Fitting a nanobody to a helix and strand on an EthD protein

This site on an EthD domain-containing protein from Pseudomonadota poses a mixed chemical problem. Nonpolar and acidic side chains share a helical surface, next to a strand whose backbone offers hydrogen bonds. A binder has to cover the greasy parts without leaving polar groups buried and unpaired. All structures and changes in binding described here are computed, and none is measured.

Target sequence: MPVSLQVAYPTRDDTTFDYDYYLTTHMGLVAEHMGPHIQNTVVTKGLAGGPDTPPPFHAIATIVFADQNAMNAAMKASGPVVSDIPNFYNSAPQMLIGEVVG

Starting nanobody: EVQLVESGGGVVQPGGSLRLSCAASGFTISRALMYWYRQAAGIERELIASITKEGRIDYADSVKGRFTISRDNSENTMYLQMNSLRAEDTGLYYCVKLVLDNRGGETYTMDKHWGQGTLVTVSS

Computed backbone of the complex, before any changes:
């Protein structure tokens, strides 16, 4: 059963998000450390929360794993990835662990 | 076009050895994150070995000490040397590449490209 981890970076009053660093350096760390365990990923940049509505998130990353064992192994290896977050985002991300149903 | 072609599978006695090859084309193997996976019948695919661009190697506990991953950059080929084979090593062995969708050095997606697999049968 495929499972997922979504990491969302909320937009708040004085949050900043360095997209260039995220999409280059941070994604390189993800590939290096978590890549062995990942089925696929997609990253989205927040554009809007609806008509005339600012985006509620700077970005959302969706990481799909083939099963729970793969996710567990990725999380065990994720230390360097998690430690890098302050280099591009000045607040705390939100996480959703889910089951891929569609 | 990325292509991965595994070879070297076959039937072998317990305790025997096999060497699998993964011929790569459409990319430079020394600049890629590469993996070996295996799949026994009715079981999920298992990551068994990985090699990074810098040559850092990791193994699953189930094969550590018995299997060796390597690559020959001049032949654009990755290898898996399998020693001390056991019945539980029977399965389809896949060569796998992590594919990064990059534009201007930025990575937007990651996905895996799989070879067709080569069958290894360990039977007494």
């Amino acid at each position: 059963m495929p499972v997922s981890l979504q990491v969302a970076y909320p937009t708040r009053d004085d949050t900043t998000f360095d997209y260039d660093y995220y999409l280059t350096t941070h994604m390189g760390l993800v590939a290096e450390h978590m890549g062995p365990h990942i089925q696929n990923t997609v990253v989205t940049k927040g554009l809007a929360g609806g008509p005339d509505t600012p985006p509620p998130f700077h970005a959302i990353a969706t990481i799909v794993f083939a099963d729970q064992n793969a996710m567990n192994a990725a999380m065990k290896a994720s230390g360097p990835v998690v430690s890098d977050i302050p280099n591009f985002y000045n607040s705390a991300p939100q996480m959703l662990i889910g089951e891929v149903v569609g | 076009e990325v292509q991965l072609v595994e070879s070297g599978g076959g039937v072998v006695q317990p305790g025997g050895s096999l060497r699998l090859s993964c011929a790569a084309s459409g990319f430079t193997i020394s600049r890629a994150l590469m993996y070996w996976y295996r799949q026994a019948a009715g079981i999920e695919r298992e990551l068994i070995a990985s090699i990074t661009k810098e040559g850092r190697i990791d193994y699953a506990d189930s094969v550590k000490g018995r299997f060796t991953i390597s690559r020959d950059n001049s032949e654009n080929t990755m290898y898996l040397q399998m020693n001390s084979l056991r019945a539980e090593d029977t399965g389809l062995y896949y060569c796998v590449k992590l594919v990064l969708d990059n534009r201007g050095g930025e990575t937007y997606t990651m996905d895996k490209h799989w070879g067709q697999g080569t069958l290894v049968t360990v039977s007494s």

Numbering is sequential along each chain and follows no antibody scheme. In the starting model, the nanobody's CDR3 loop pairs with the strand, the backbones of Y108 and M110 bonding to target V43 and T41. Nanobody L33 and L98 rest on target A31, while Y35 and L47 meet target P36. Each round is compared with the baseline, the best design so far.

Round 1 combines L98H and G105S, and predicted affinity decreases sharply. Nanobody L98 lies against target A31, whereas G105 only grazes target L23 and T24. The variant cannot be placed reliably on the target. A polar histidine may suit alanine's methyl group poorly, though the serine could also contribute.

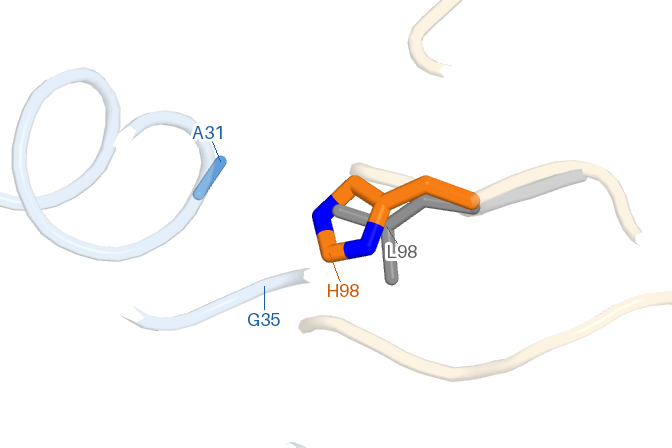
L98H overlaid on the baseline pose near target A31 and G35, with the old side chain gray, the new one orange and target residues blue. Only one of the repeated predictions is pictured each time, with dashes for its possible hydrogen bonds; the text follows the consensus of the predictions, so the two can differ.

In round 2, L33T with T107I is predicted to be tolerated, with no real change. In CDR1, T33 gives up the contact with target A31, as does nanobody L98. I107 keeps threonine's backbone bond to target L23 and its packing on M27. Leucine at 33 thus appears dispensable, but the starting design remains the baseline.

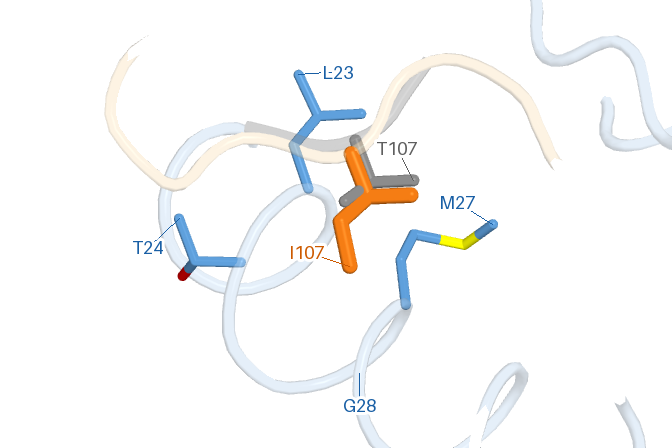
T107I beside target L23, T24, M27 and G28.

Round 3 tries Y35F and L98V, a pair strongly disfavored by the calculation. It removes a hydroxyl from the ring on target P36 and shortens the side chain on target A31. No dependable complex emerges, so the idea that valine reaches too short a distance is only an inference.

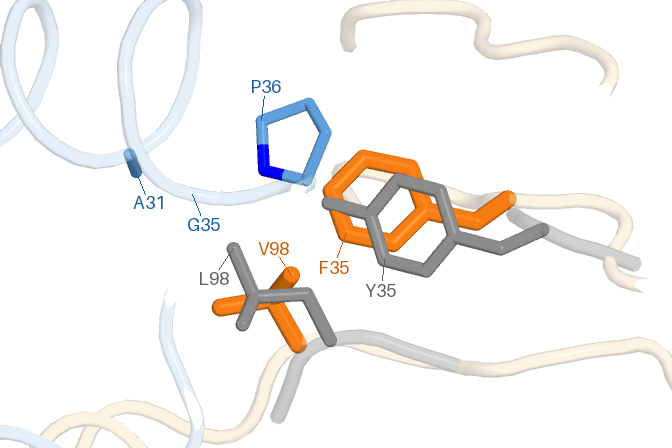
Y35F and L98V with target A31, G35 and P36.

M110L and D111H, in round 4, are predicted to be very damaging. Nanobody M110 nestles among target M27, V30, A31 and T41, bridging helix and strand, while D111 merely brushes target Q39 and N40. The new arrangement is uncertain, but branched leucine may fit badly where flexible methionine lies.

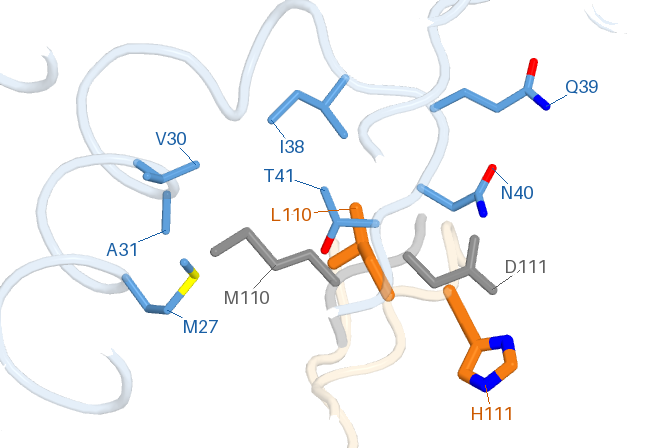
M110L and D111H overlaid on the baseline pose, near target M27, V30, A31, N40 and T41.

Round 5 brings L33S and D111Y, which are predicted to boost binding. S33 has no lasting target contact, but Y111 now packs against target N40, plausibly because a broad ring covers an amide better than a short acid does. In CDR2, S50 gains contact with target P36, and T52 and E54 with target E32, while CDR3's T107 leaves target M27. Neither mutation can be credited alone, and both enter the baseline.

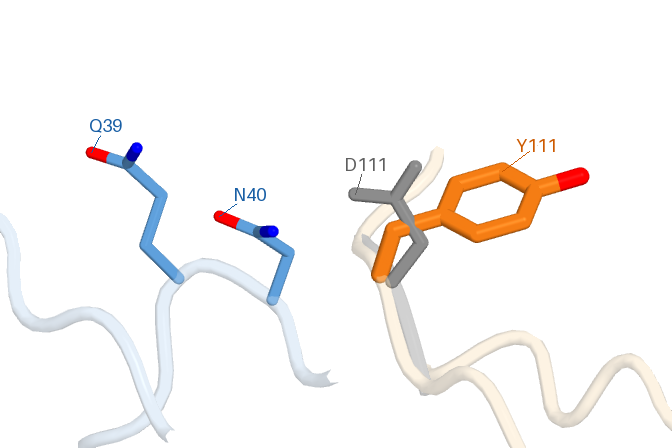
D111Y next to target Q39 and N40.

With G105I and T109Q, round 6 comes out far behind in the prediction. I105 loses glycine's faint touch on target L23, and Q109 skims target T41 and V42 as threonine did. Nanobody E106 gains a backbone bond to target K45, while M110 loses one of its bonds to target T41. These modest shifts do not explain so large a drop.

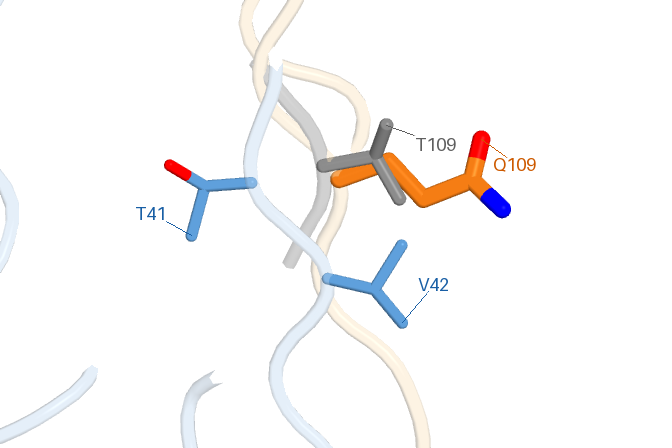
T109Q alongside target T41 and V42.

Round 7 pairs R56F with Y108V and is predicted to diminish binding greatly. In the baseline, R56 of CDR2 forms a salt bridge with target E32, and Y108 covers target L23, M27 and V43. Phenylalanine cannot pair with a charge, and valine is probably too small to span that patch. Either could matter, and there is no trustworthy pose to inspect.

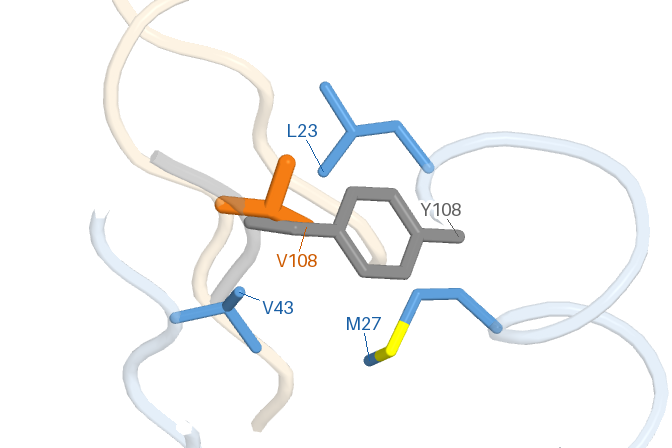
Y108V among target L23, M27 and V43.

For Y35R and S50F in round 8, predicted affinity decreases steeply. Both original side chains lean on target P36, and the variant finds no convincing placement. A charged arginine and a bulky phenylalanine may be more than the space around this proline can accept.

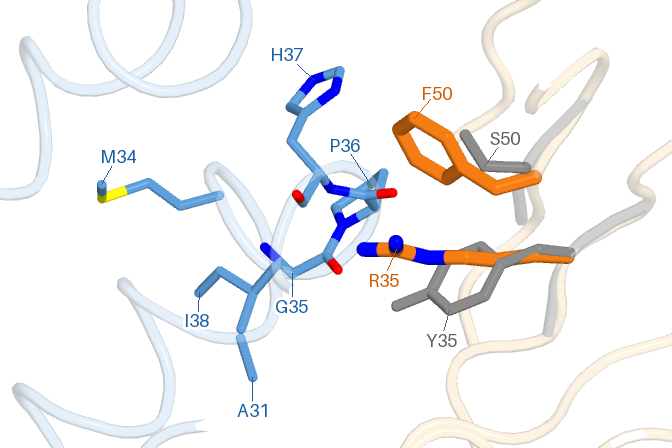
Y35R and S50F overlaid on the baseline pose, around target G35, P36 and H37.

The calculation heavily disfavors round 9, T52R with R56K. Nanobody T52 sits against target E32, the salt-bridge partner of R56. Extra positive charge beside an acid looks attractive, yet the modelled binding mode becomes unreliable. Perhaps arginine is too long for position 52, or lysine cannot reproduce the old pairing.

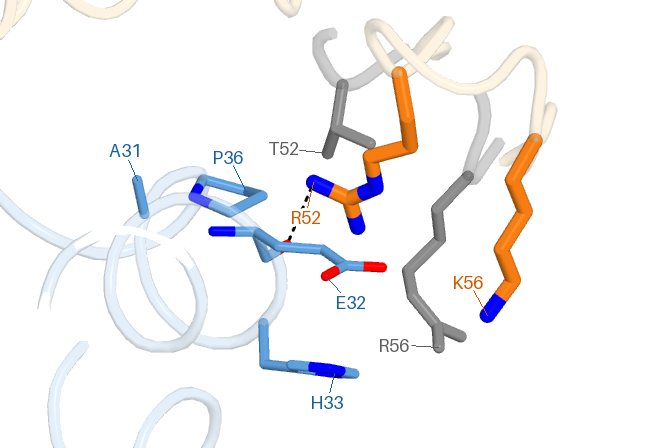
T52R and R56K near target A31, E32, H33 and P36.

Round 10 makes S50N and E54G in CDR2, and the pair is predicted to be advantageous. N50 stays on target P36. E54 had held its negative charge close to target E32, whereas G54 offers that residue a backbone hydrogen bond. Nanobody T52 also bonds to E32 and L100 reaches target A31, although the R56 salt bridge is lost. Trading repulsion for hydrogen bonds is a likely explanation, but N50 may share the credit. Both mutations are carried forward.

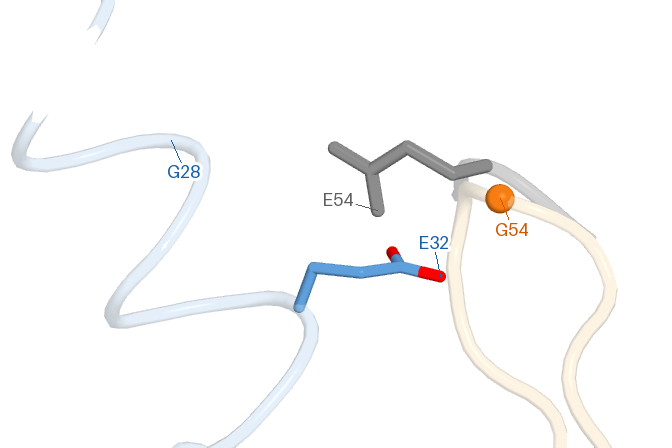
E54G with target G28 and E32.

E106A and Y111R follow in round 11 and are predicted to be severely damaging. Nanobody E106 has only glancing contact with target V43, T44, K45 and L47, while Y111 rests on target N40. No reliable structure results. Exchanging the ring for a flexible cation may be costly, though the alanine cannot be excluded.

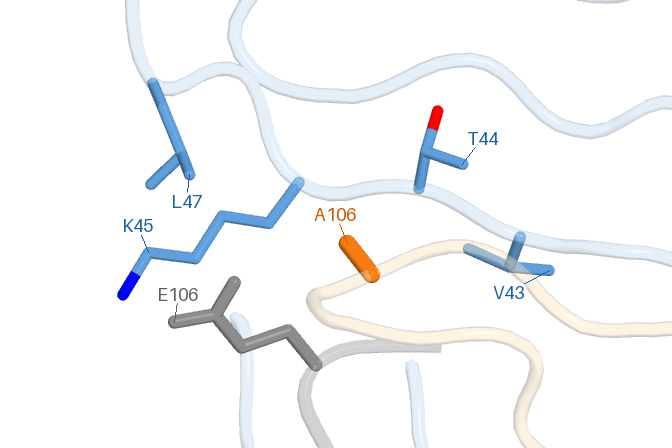
E106A overlaid on the baseline pose, beside target V43, T44, K45 and L47.

Round 12 couples G54S with Y111R, and the variant falls far behind in the prediction. The mutations affect the residue whose backbone bonds to target E32 and the ring on target N40, and the new contacts cannot be assigned. Arginine at 111 is shared with the previous round, which makes it the stronger suspect without isolating it.

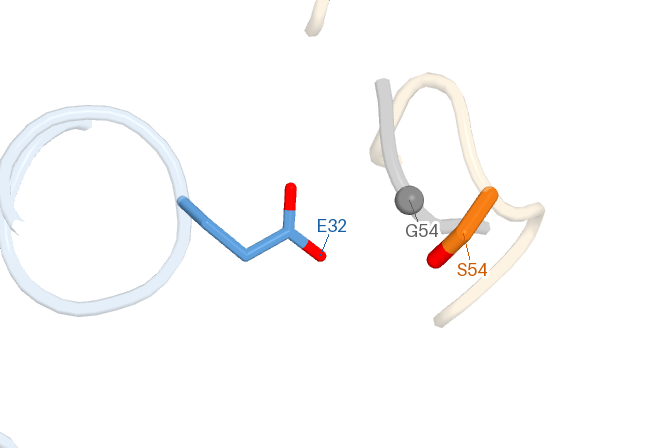
G54S overlaid on the baseline pose, next to target E32.

In round 13, Y108H and K112A are predicted to diminish binding drastically. Histidine puts a smaller, more polar ring at the position facing target L23, M27 and V43. Alanine removes the amine with which K112 bonds to the backbone of target G35, P36 and I38, where the helix ends. Both losses are plausible causes, although the variant's pose is unresolved.

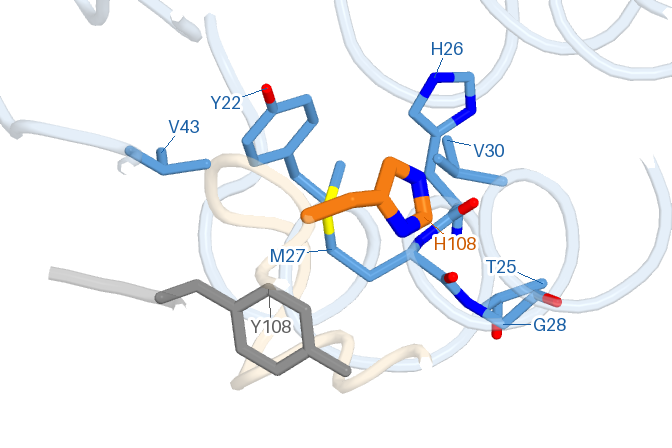
Y108H overlaid on the baseline pose, with target Y22, H26, M27, V30 and V43.

L100I and N102S leave predicted affinity about level in round 14. Within CDR3, I100 touches target A31 more lightly than leucine did, and neither residue at 102 makes a persistent contact. These positions seem to allow some latitude, and the baseline stays as it is.

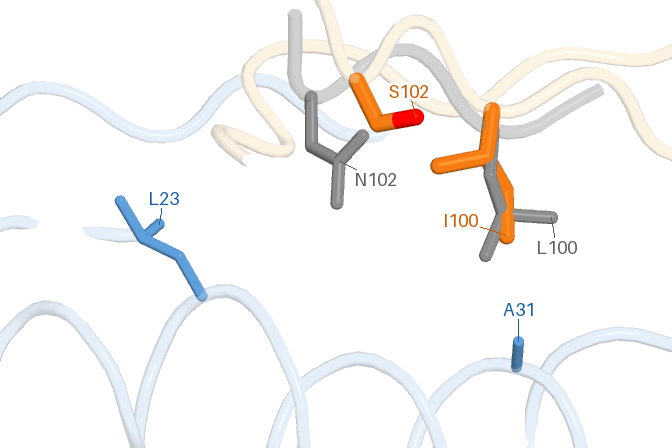
L100I and N102S with target L23 and A31.

Round 15 introduces N50Q and L98I, which the calculation strongly disfavors. The residue on target P36 grows by a methylene, and the one on target A31 branches closer to its backbone. Conservative as they look, these mutations yield no credible complex. Every replacement of L98 has fared poorly, suggesting that its shape matters, though each came with another mutation.

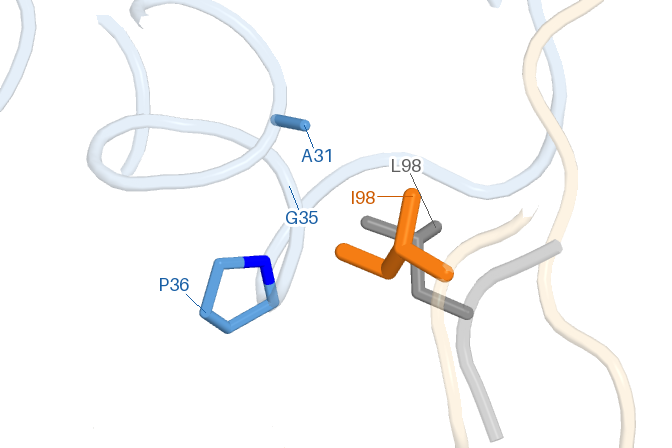
L98I near target A31, G35 and P36.

Round 16 combines G54S and Y108F, and predicted affinity increases. S54 keeps the backbone bond to target E32 and adds another through its hydroxyl. F108 retains the packing on target L23, M27 and V43 and the backbone bond to V43, so tyrosine's hydroxyl appears unnecessary. Elsewhere, nanobody Y37 loses its bond to target P36, and M110 loses its packing and one bond at target T41. Both mutations join the baseline, and the result points further toward Y111R as the trouble in round 12.

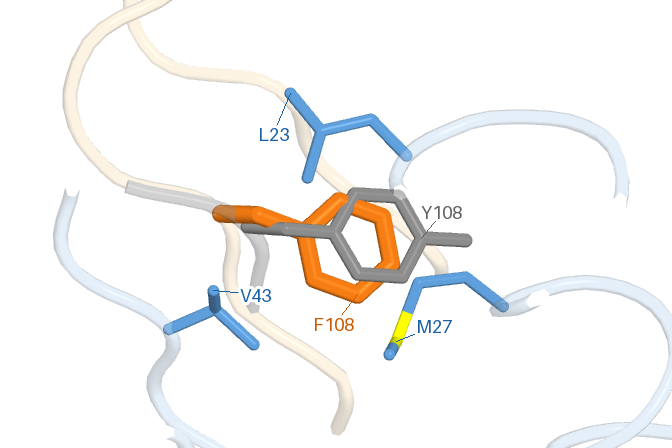
Y108F against target L23, M27 and V43.

Y35M with Y111H, in round 17, is predicted to be highly damaging. M35 still meets target P36, but H111 loses what had become a light touch on target Q39 and N40. Nanobody L100 leaves target A31, and E106 loses a backbone bond to target K45. However, nanobody K53, L98 and N102 gain contacts and a like-charge approach disappears, so the contacts give no clear account of the drop.

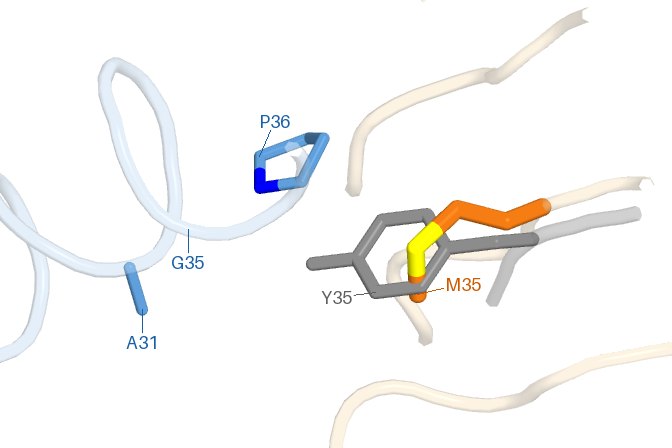
Y35M beside target A31, G35 and P36.

Round 18 tests G105L and M110E, and predicted affinity decreases greatly. G105 lies at the fringe near target L23 and K45, whereas M110 presses on target V30 and A31. The variant has no well-defined placement, but burying a carboxylate against those nonpolar residues would probably be costly. Losing glycine's flexibility may add to the penalty.

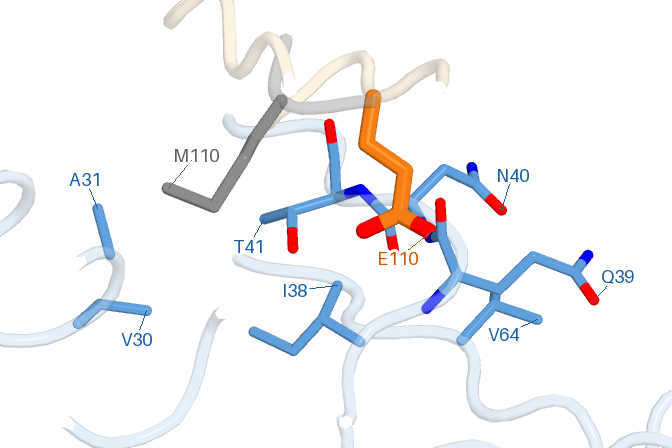
M110E overlaid on the baseline pose, among target V30, A31, I38 and T41.

The best design overall is that of round 16, which comes out far ahead of the start in the prediction and has a confidently modelled interface. It carries L33S, S50N, E54S, Y108F and D111Y.

Final nanobody: EVQLVESGGGVVQPGGSLRLSCAASGFTISRASMYWYRQAAGIERELIANITKSGRIDYADSVKGRFTISRDNSENTMYLQMNSLRAEDTGLYYCVKLVLDNRGGETFTMYKHWGQGTLVTVSS

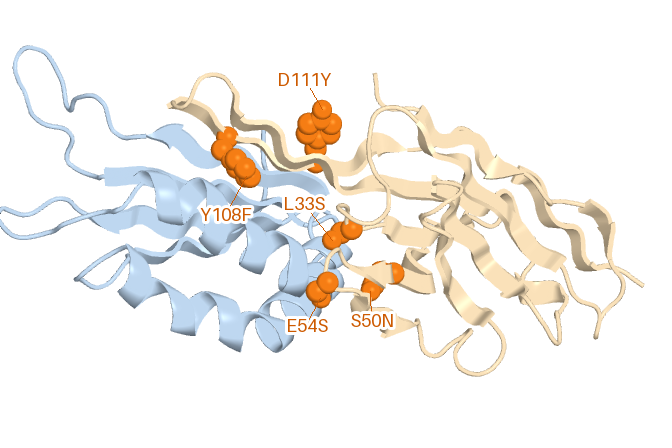
The whole final complex, with the target pale blue, the nanobody pale orange and side chains that differ from the start as orange spheres.

Against this target, the predictions favor a CDR3 that pairs its backbone with target T41, V43 and K45 while laying nonpolar side chains on the helix. That means an aromatic ring such as phenylalanine at 108 over target L23, M27 and V43, methionine at 110 on target V30 and A31, and leucine at 98 on A31. They also favor tyrosine at 111, although its contact ends up slight, and lysine at 112 to meet the backbone at the helix end.

Around target P36, the preferred nanobody residues are Y35, L47 and a compact side chain such as asparagine at 50. Target E32 is best served in the models by small, neutral hydrogen-bond donors, threonine at 52 and serine at 54. Because the mutations came in pairs, each preference is an inference, but the predictions argue against an acid at 54 or 110, arginine at 35, 52 or 111, bulk at 50 or 105, and smaller or more polar replacements at 98 and 108.